Scientist: An arginine sits on a strand beside hydrophobic side chains in this site on the N-acetyltransferase domain-containing protein from Cronobacter sakazakii. The target is: MATDGVQPDDLHRRLCERGYSAVVVNANDAPVGFINGDYIDGALHILGVAVKRDCQGMGLGKRLMADAIRHAREKQLTALTLTTFRNVPWNQPFYARLGFSVISEADMPDALARLLDEEAAHGFARDSRCAMRLSL

The starting binder, a nanobody, is: QVKLQESGGGLVQPGESLTLSCAVSVRTLEFYNLGWYRQAPGKQREMVASIDIFGDTDYLDSVKGRFTVSRDNTKNTVKLQMNSLKPEDTAIYYCNAGEVRIDPKLNYWGQGTQVTVSS

The predicted pose of the binder on its target:
């Protein structure tokens, strides 16, 4: 498993069409994990995070998120944000350990509220999802 | 809009083989987890086979060793090779694609193709 592998240009380029991305490769230069995000109102909004099954449990999700945090600081962004299922047991503890907290409805920025509404329009009930923020 | 079109279904005898194919109308199939689901009359839709963006596959226990899922990102297709077919495999088979670059993943479904194995 490559921890300092070169990102495949083709996959990274395709992921970067809309914003930030990073890829982790194994020793054979094959992608085994990725993260992507978009810039919204001075924050890096995380969209997708995935790790190949046989590489899970090796901290790659944390490393991908650490790269996103480093990138956001380099860009002088104020936060990272994401949306996630409210009641999936491992999701919120994972993000909380990284410093994310749930954004209350009273404190919800308009851009994130619109994203949650768009998710609901696609069948992901508003009360099943939440937004989280890591302030930088 | 992502569109999925299945083909290759039909009526076969037990022990015979079929290959299902699904054409997926996207620019970049490599960003989609792909799968085959089936639904028999009066039953819930169940996952039969899946293949994710990393190439990892998963199969319903009752089809392991008989069915093989594959993907061709350059031809925008996902296929299901079904060998040693049994009457219990009779169902409408649906192709599914889920984009991984967004959360939550948006899933798209085909119209389905009928597979009937004589009893």
């Amino acid at each position: 498993m490559a921890t300092d592998g070169v990102q495949p240009d083709d996959l990274h380029r395709r992921l970067c069409e809309r914003g930030y991305s990073a890829v982790v490769v194994n020793a054979n230069d094959a992608p085994v994990g990725f993260i992507n995000g978009d810039y919204i109102d001075g924050a890096l909004h995380i969209l997708g995070v995935a790790v190949k099954r046989d590489c899970q449990g090796m901290g790659l999700g944390k490393r991908l998120m650490a790269d996103a945090i480093r990138h956001a600081r380099e860009k002088q962004l104020t936060a990272l944000t994401l949306t996630t299922f409210r009641n999936v047991p491992w999701n919120q503890p994972f993000y909380a350990r990284l410093g994310f907290s749930v954004i209350s409805e009273a404190d919800m920025p308009d851009a994130l509220a619109r994203l949650l509404d768009e998710e609901a329009a696609h069948g992901f009930a508003r009360d099943s999802r939440c937004a989280m923020r890591l302030s930088l | 809009q992502v569109k999925l079109q299945e083909s290759g279904g039909g009526l076969v005898q037990p022990g015979e083989s079929l290959t299902l194919s699904c054409a997926v109308s996207v620019r970049t199939l490599e960003f989609y987890n792909l799968g085959w689901y089936r639904q028999a009359p009066g039953k819930q839709r169940e996952m039969v086979a899946s293949i994710d963006i990393f190439g990892d596959t998963d199969y319903l226990d009752s089809v392991k060793g008989r069915f093989t899922v594959s993907r061709d990102n350059t031809k925008n297709t996902v296929k299901l090779q079904m060998n040693s077919l049994k009457p219990e495999d009779t169902a409408i088979y649906y192709c599914n694609a889920g984009e991984v670059r967004i959360d939550p993943k948006l899933n798209y479904w085909g119209q389905g193709t009928q597979v009937t194995v004589s009893s």

Colleague: Numbering runs sequentially along each chain, not by an antibody scheme. All structures and outcomes here are computed, so experiments might disagree.

Scientist: Binder Arg27, in CDR1, grazes target Glu17. Is R27F better, worse or a tie?

Colleague: Far worse, by prediction. The mutant has no reliable pose, and so faint a contact doesn't explain why.

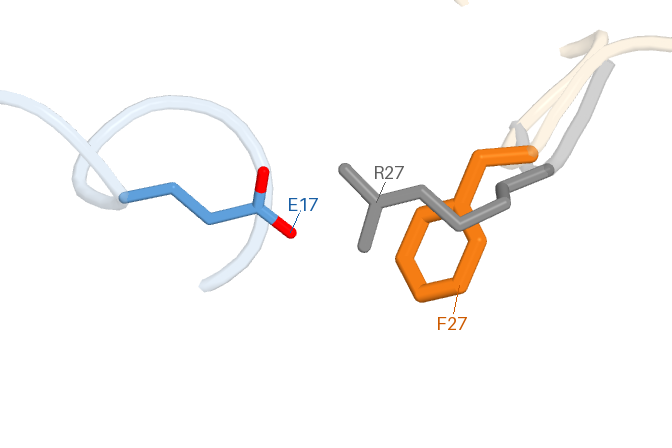
R27F near target Glu17, with the old side chain gray, the new one orange and the target blue. The close-ups each come from a single predicted structure, whose polar contacts are dashed; the text goes by what most predictions agree on, which may be fewer bonds.

Scientist: Binder Phe54, in CDR2, lies against target Pro31, Val32, Gly33, Ala50, Val51 and Lys52. How does F54L compare with the start?

Colleague: It probably underperforms badly, with no trustworthy placement. Leucine is hydrophobic too, but may not cover this patch as a flat ring does.

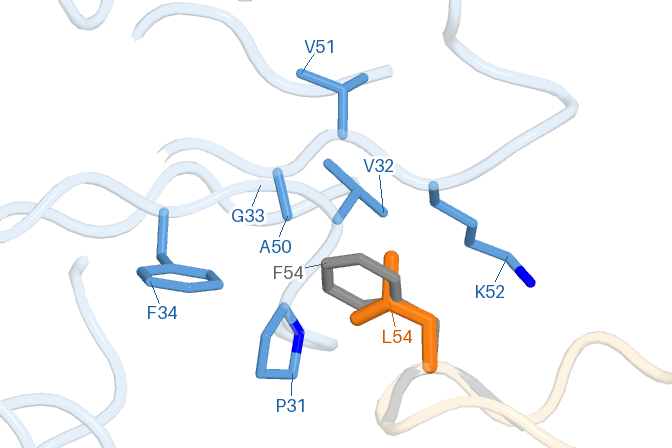
F54L beside target Pro31 to Phe34 and Ala50 to Lys52.

Scientist: What is the net effect of F54R+R101P? Besides that ring, it replaces binder Arg101 in CDR3, which touches target Leu15, pairs with Glu17 and hydrogen-bonds through its backbone to Asn36.

Colleague: A large predicted loss in binding, with no dependable pose. Arginine may suit the patch poorly, and proline may distort the loop; their effects can't be separated.

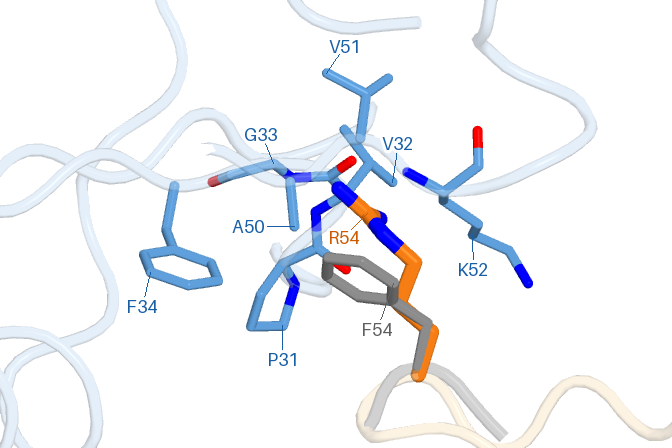
F54R beside target Pro31 to Phe34 and Ala50 to Lys52.

Scientist: Binder Pro104, in CDR3, rests on target Glu119, Phe124 and Arg129. How would P104W fare?

Colleague: Likely far better, and it becomes the current lead. Tryptophan contacts target Glu119 and Phe124, and the pose shifts. Binder Phe31, Arg101 and Ile102 gain target Asn36, Leu47 and Ile46 respectively, while binder Asp56 leaves target Arg53 and Arg101 loses its backbone bond. Added hydrophobic surface or release from proline's rigidity could be responsible.

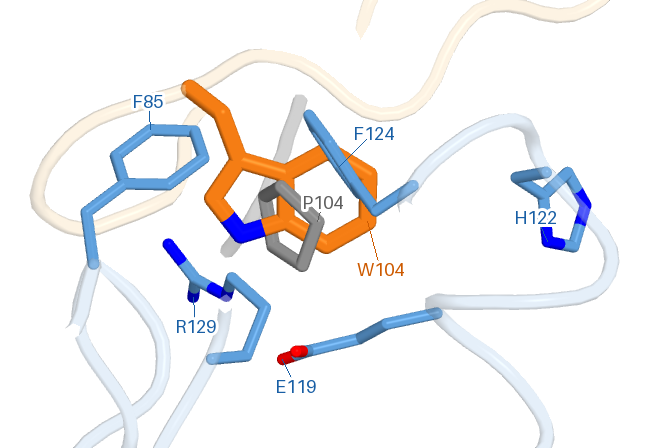
P104W among target Phe85, Glu119, His122, Phe124 and Arg129.

Scientist: Binder Arg101 now leans on target Leu47. Does R101I hold the target more firmly than the current lead?

Colleague: No, far less firmly, the predictions say, and no convincing pose emerges. A short, branched side chain perhaps can't replace arginine's reach and charge.

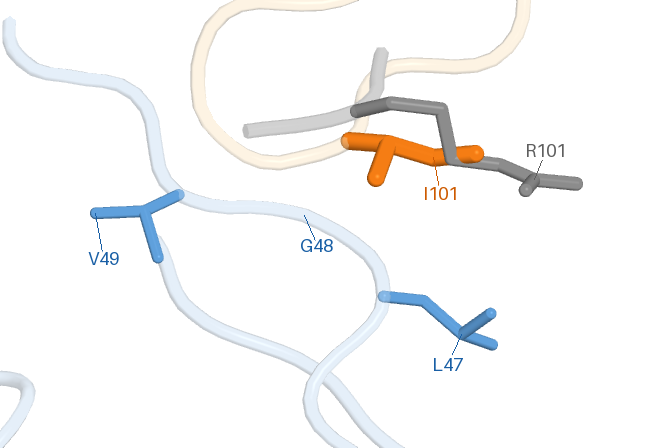
R101I near target Leu47, Gly48 and Val49.

Scientist: In this lead, binder Phe54 also touches target Phe34. How would you label F54L here?

Colleague: Far worse again in the predictions, with its placement uncertain. The preference for the ring seems to survive the shift in pose.

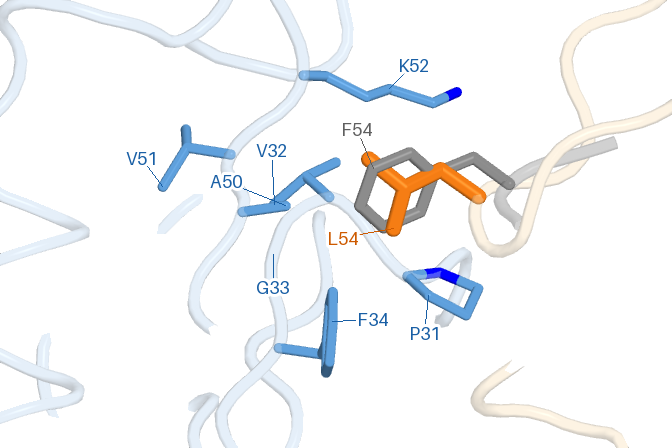
F54L with target Pro31 to Phe34 and Ala50 to Lys52.

Scientist: Binder Asp52 skims target Arg53. Binder Asp103 hydrogen-bonds to target Thr84, Asn91 and the Phe85 backbone, and forms a salt bridge with Arg129. How does D52S+D103Q compare?

Colleague: It probably falls far below the current lead, and has no reliable pose. I suspect neutral, longer glutamine disrupts that polar network, though D52S may contribute.

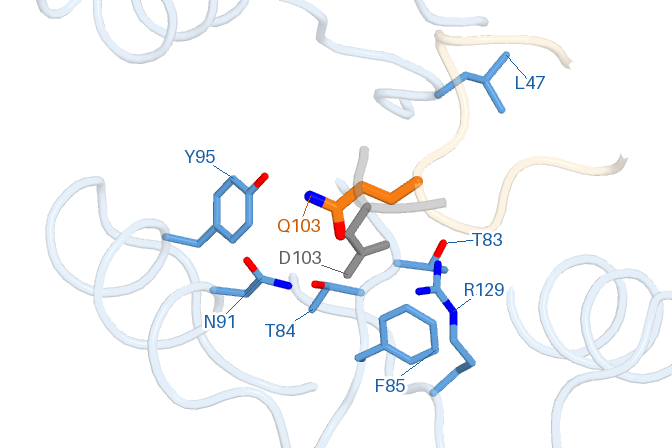
D103Q among target Thr84, Phe85, Asn91 and Arg129.

Scientist: Binder Val100 only brushes the target strand from Leu47 to Ala50, and binder Lys105 has no lasting contact. What does V100I+K105S do overall?

Colleague: It gives a predicted net gain in binding, so both mutations join the current lead. Ile100 meets target Phe34, Gly48 and Ala50, while Ser105 has no steady partner. Binder Asp58 gains a salt bridge with target Arg53, and binder Phe31 leaves target Asn36. The extra carbon may fill space, but neither mutation can take sole credit.

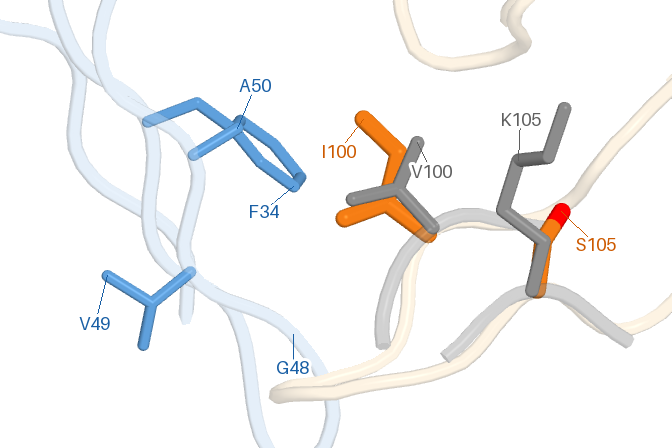
V100I+K105S with target Phe34, Gly48, Val49 and Ala50.

Scientist: Binder Trp104 now touches target Glu119, His122 and Phe124. Were the binder to carry W104I, how would it fare?

Colleague: Likely better, making this the current lead. Isoleucine nestles against target Phe85, Glu119, Phe124 and Arg129, perhaps fitting where tryptophan is too bulky. The pose shifts, pairing binder Arg101 with target Glu118 but bringing binder Glu99 near that same negative charge. Binder Phe31 regains target Asn36, while the Asp58 bridge is among the contacts lost.

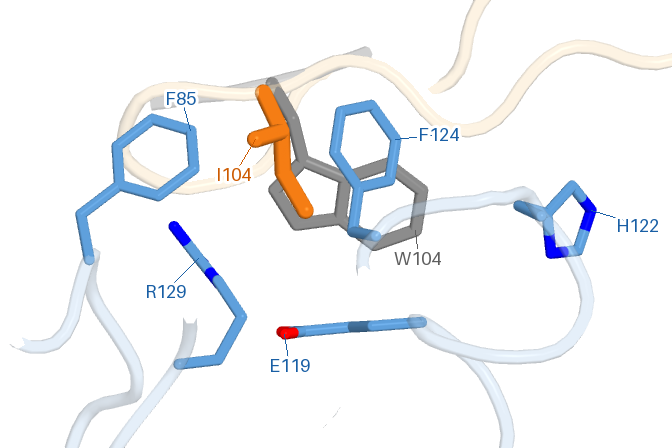
W104I among target Phe85, Glu119, His122, Phe124 and Arg129.

Scientist: Binder Glu30 forms a salt bridge with target Arg14, and binder Asn33 has no regular partner. Does E30R+N33D bind more firmly?

Colleague: No, about as firmly in the predictions, so the lead stands. Arg30 touches target Leu15 and pairs with Glu17, Asp33 stays unengaged, and binder Phe31 gains target Ser21. The new contacts may offset the lost bridge.

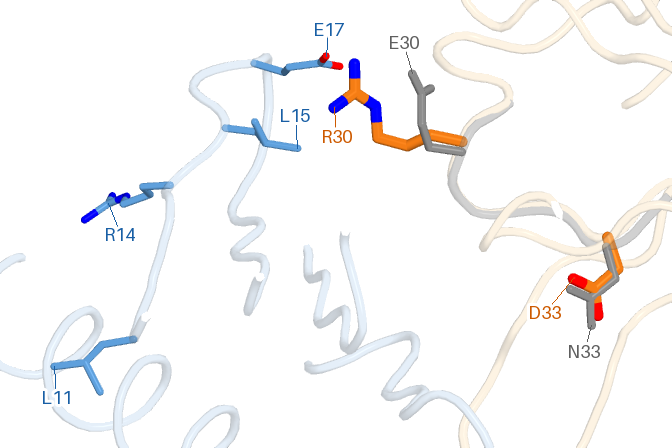
E30R+N33D near target Leu11, Arg14, Leu15 and Glu17.

Scientist: Binder Asn107 just reaches target His122. Is N107H better, worse or a tie?

Colleague: A predicted tie, so it isn't kept. Histidine also only grazes His122, presumably too lightly to matter.

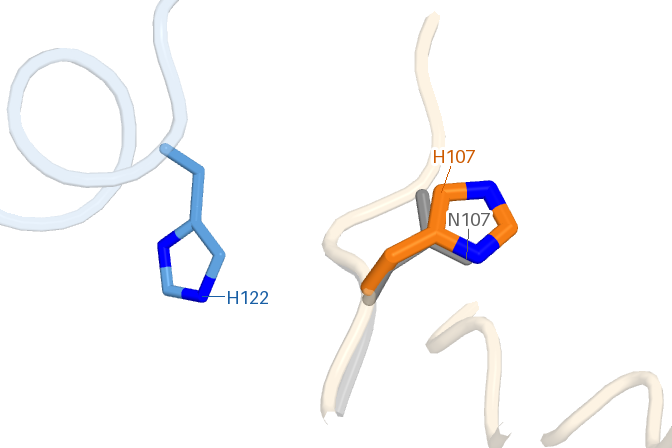
N107H beside target His122.

Scientist: Binder Ile100 now merely skims target Leu47 to Ala50, while binder Ile104 occupies the spot by target Phe85 and Phe124. How do you rate I100R+I104H?

Colleague: It probably underperforms the current lead. Arg100 touches target Ala50, and His104 keeps its neighbors, hydrogen-bonding to target Arg129. However, binder Ile102 loses target Val49 and its backbone bond to Arg129. Either polar replacement might unsettle the loop between them.

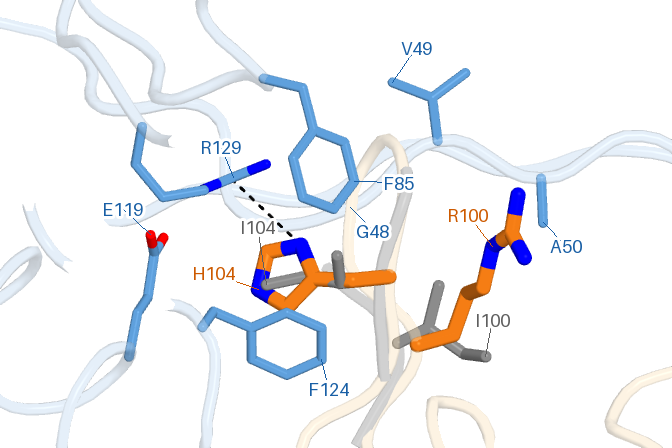
I100R+I104H with target Gly48 to Ala50, Phe85, Glu119, Phe124 and Arg129.

Scientist: What is the net effect of F54I+I104L, which changes the binder's ring on the target's Pro31 patch and that same Ile104?

Colleague: A computed net loss in binding. The pose shifts, Ile54 retains only target Pro31 and Phe34, and Leu104 lacks the contact with target Glu119. Binder Phe31 gains contacts, but binder residues 101 to 103 lose some. The missing ring is a plausible cause, given F54L, although I104L isn't tested alone.

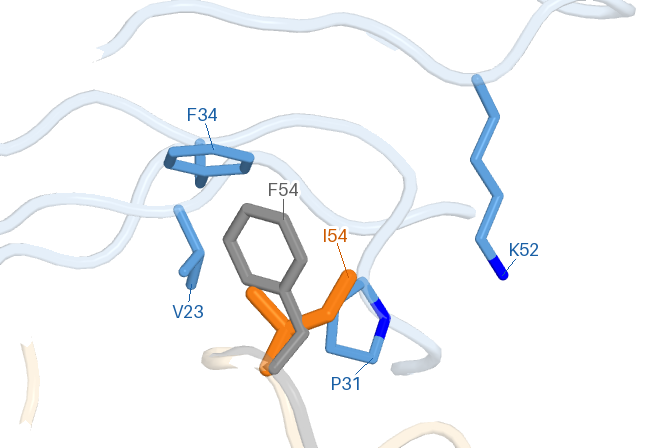
F54I near target Val23, Pro31, Phe34 and Lys52.

Scientist: How would E30R alone fare, replacing the binder glutamate that pairs with target Arg14?

Colleague: Likely on par with the current lead, which stays. Arg30 rests on target Leu15 without a salt bridge, and binder Phe31 again gains target Ser21. An ion pair here appears dispensable.

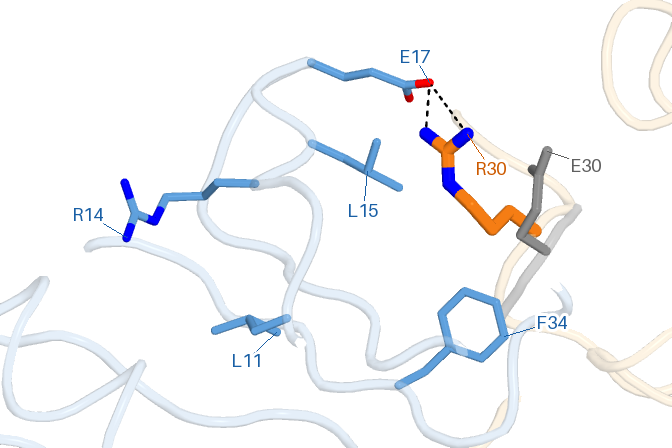
E30R near target Leu11, Arg14, Leu15, Glu17 and Phe34.

Scientist: Binder Tyr108 lies against target His122, and binder Phe54 covers its usual patch. Does F54T+Y108R tighten the hold?

Colleague: No, the predicted hold is weaker. Thr54 touches only target Lys52, and binder Ile102 loses target Ile46. Binder Arg108 and Arg27 form salt bridges with target Glu118 and Asp38 respectively, which apparently can't repay the lost packing. Either mutation could contribute.

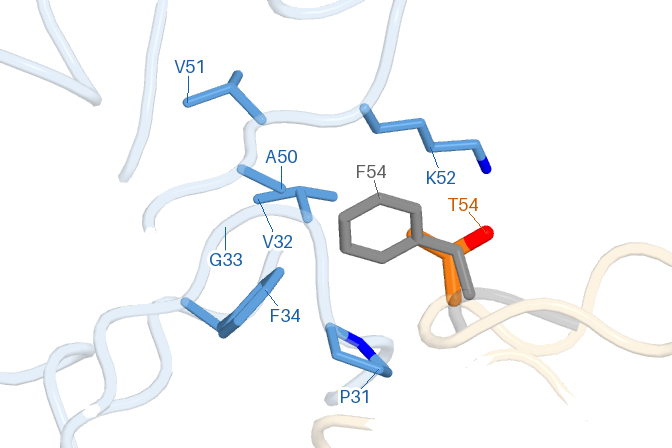
F54T beside target Pro31 to Phe34 and Ala50 to Lys52.

Scientist: Binder Ile100 lightly touches target Leu47 to Ala50. How does the reversal, I100V, compare?

Colleague: It probably matches the current lead, so isoleucine stays. Valine brushes most of the same strand. The extra carbon seems unnecessary with Ile104 present, though that doesn't settle which mutation helps in V100I+K105S.

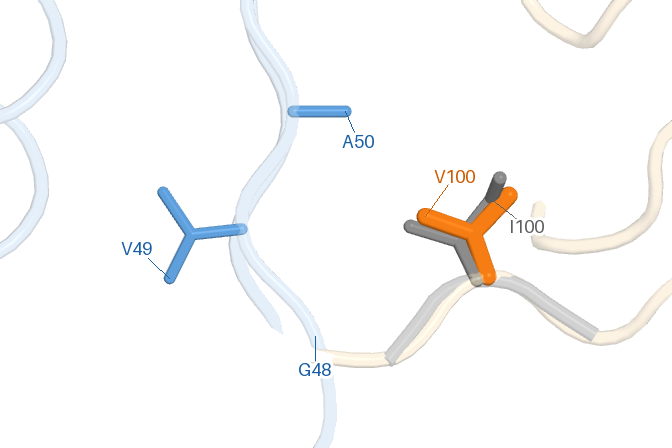
I100V beside target Gly48, Val49 and Ala50.

Scientist: Binder Gly98, in CDR3, makes no sustained target contact. How do you rate G98A?

Colleague: Probably level with the current lead, and it isn't adopted. Alanine doesn't engage the target either, and the loop seems to tolerate its methyl group.

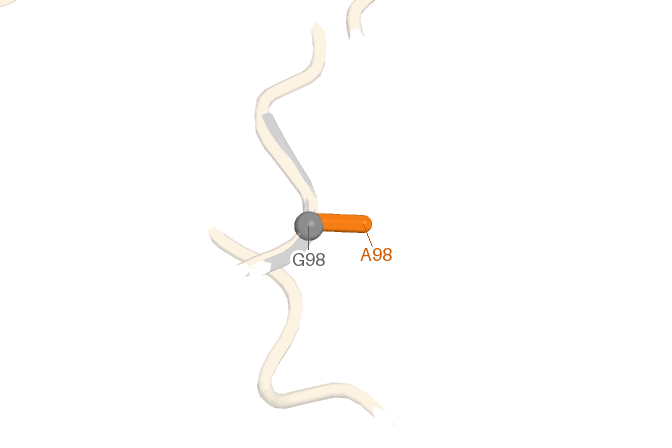
G98A, with no target residue near enough to draw.

Scientist: Which design comes out best overall?

Colleague: The one carrying V100I+P104I+K105S, predicted to be far better than the start, with a confidently modelled interface: QVKLQESGGGLVQPGESLTLSCAVSVRTLEFYNLGWYRQAPGKQREMVASIDIFGDTDYLDSVKGRFTVSRDNTKNTVKLQMNSLKPEDTAIYYCNAGEIRIDISLNYWGQGTQVTVSS

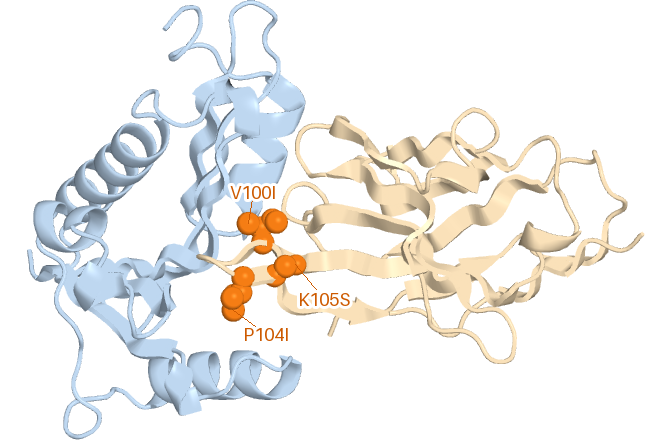
The final complex, with the target pale blue, the binder pale orange and the changed side chains as orange spheres.

Scientist: So what does this target want from a binder?

Colleague: The predictions favor phenylalanine at binder position 54, spread over target Pro31 to Phe34 and Ala50 to Lys52. In CDR3 they favor a long, positive Arg101 by target Leu47 and Glu118, a hydrophobic Ile102 whose backbone pairs with target Leu47, and an acidic Asp103 facing target Thr84 and Arg129. Ile102 is never mutated, though, and Asp103 only in a pair. At binder position 104 they favor a compact, branched hydrophobic side chain against target Phe85 and Phe124, with isoleucine ahead of tryptophan and tryptophan ahead of proline.

Binder positions 30, 33, 98 and 107 tolerate the mutations tried, and 100 accepts valine or isoleucine. The predictions argue against losing the ring at 54, swapping Arg27 or Arg101 for hydrophobic residues, or making 100 and 104 polar together.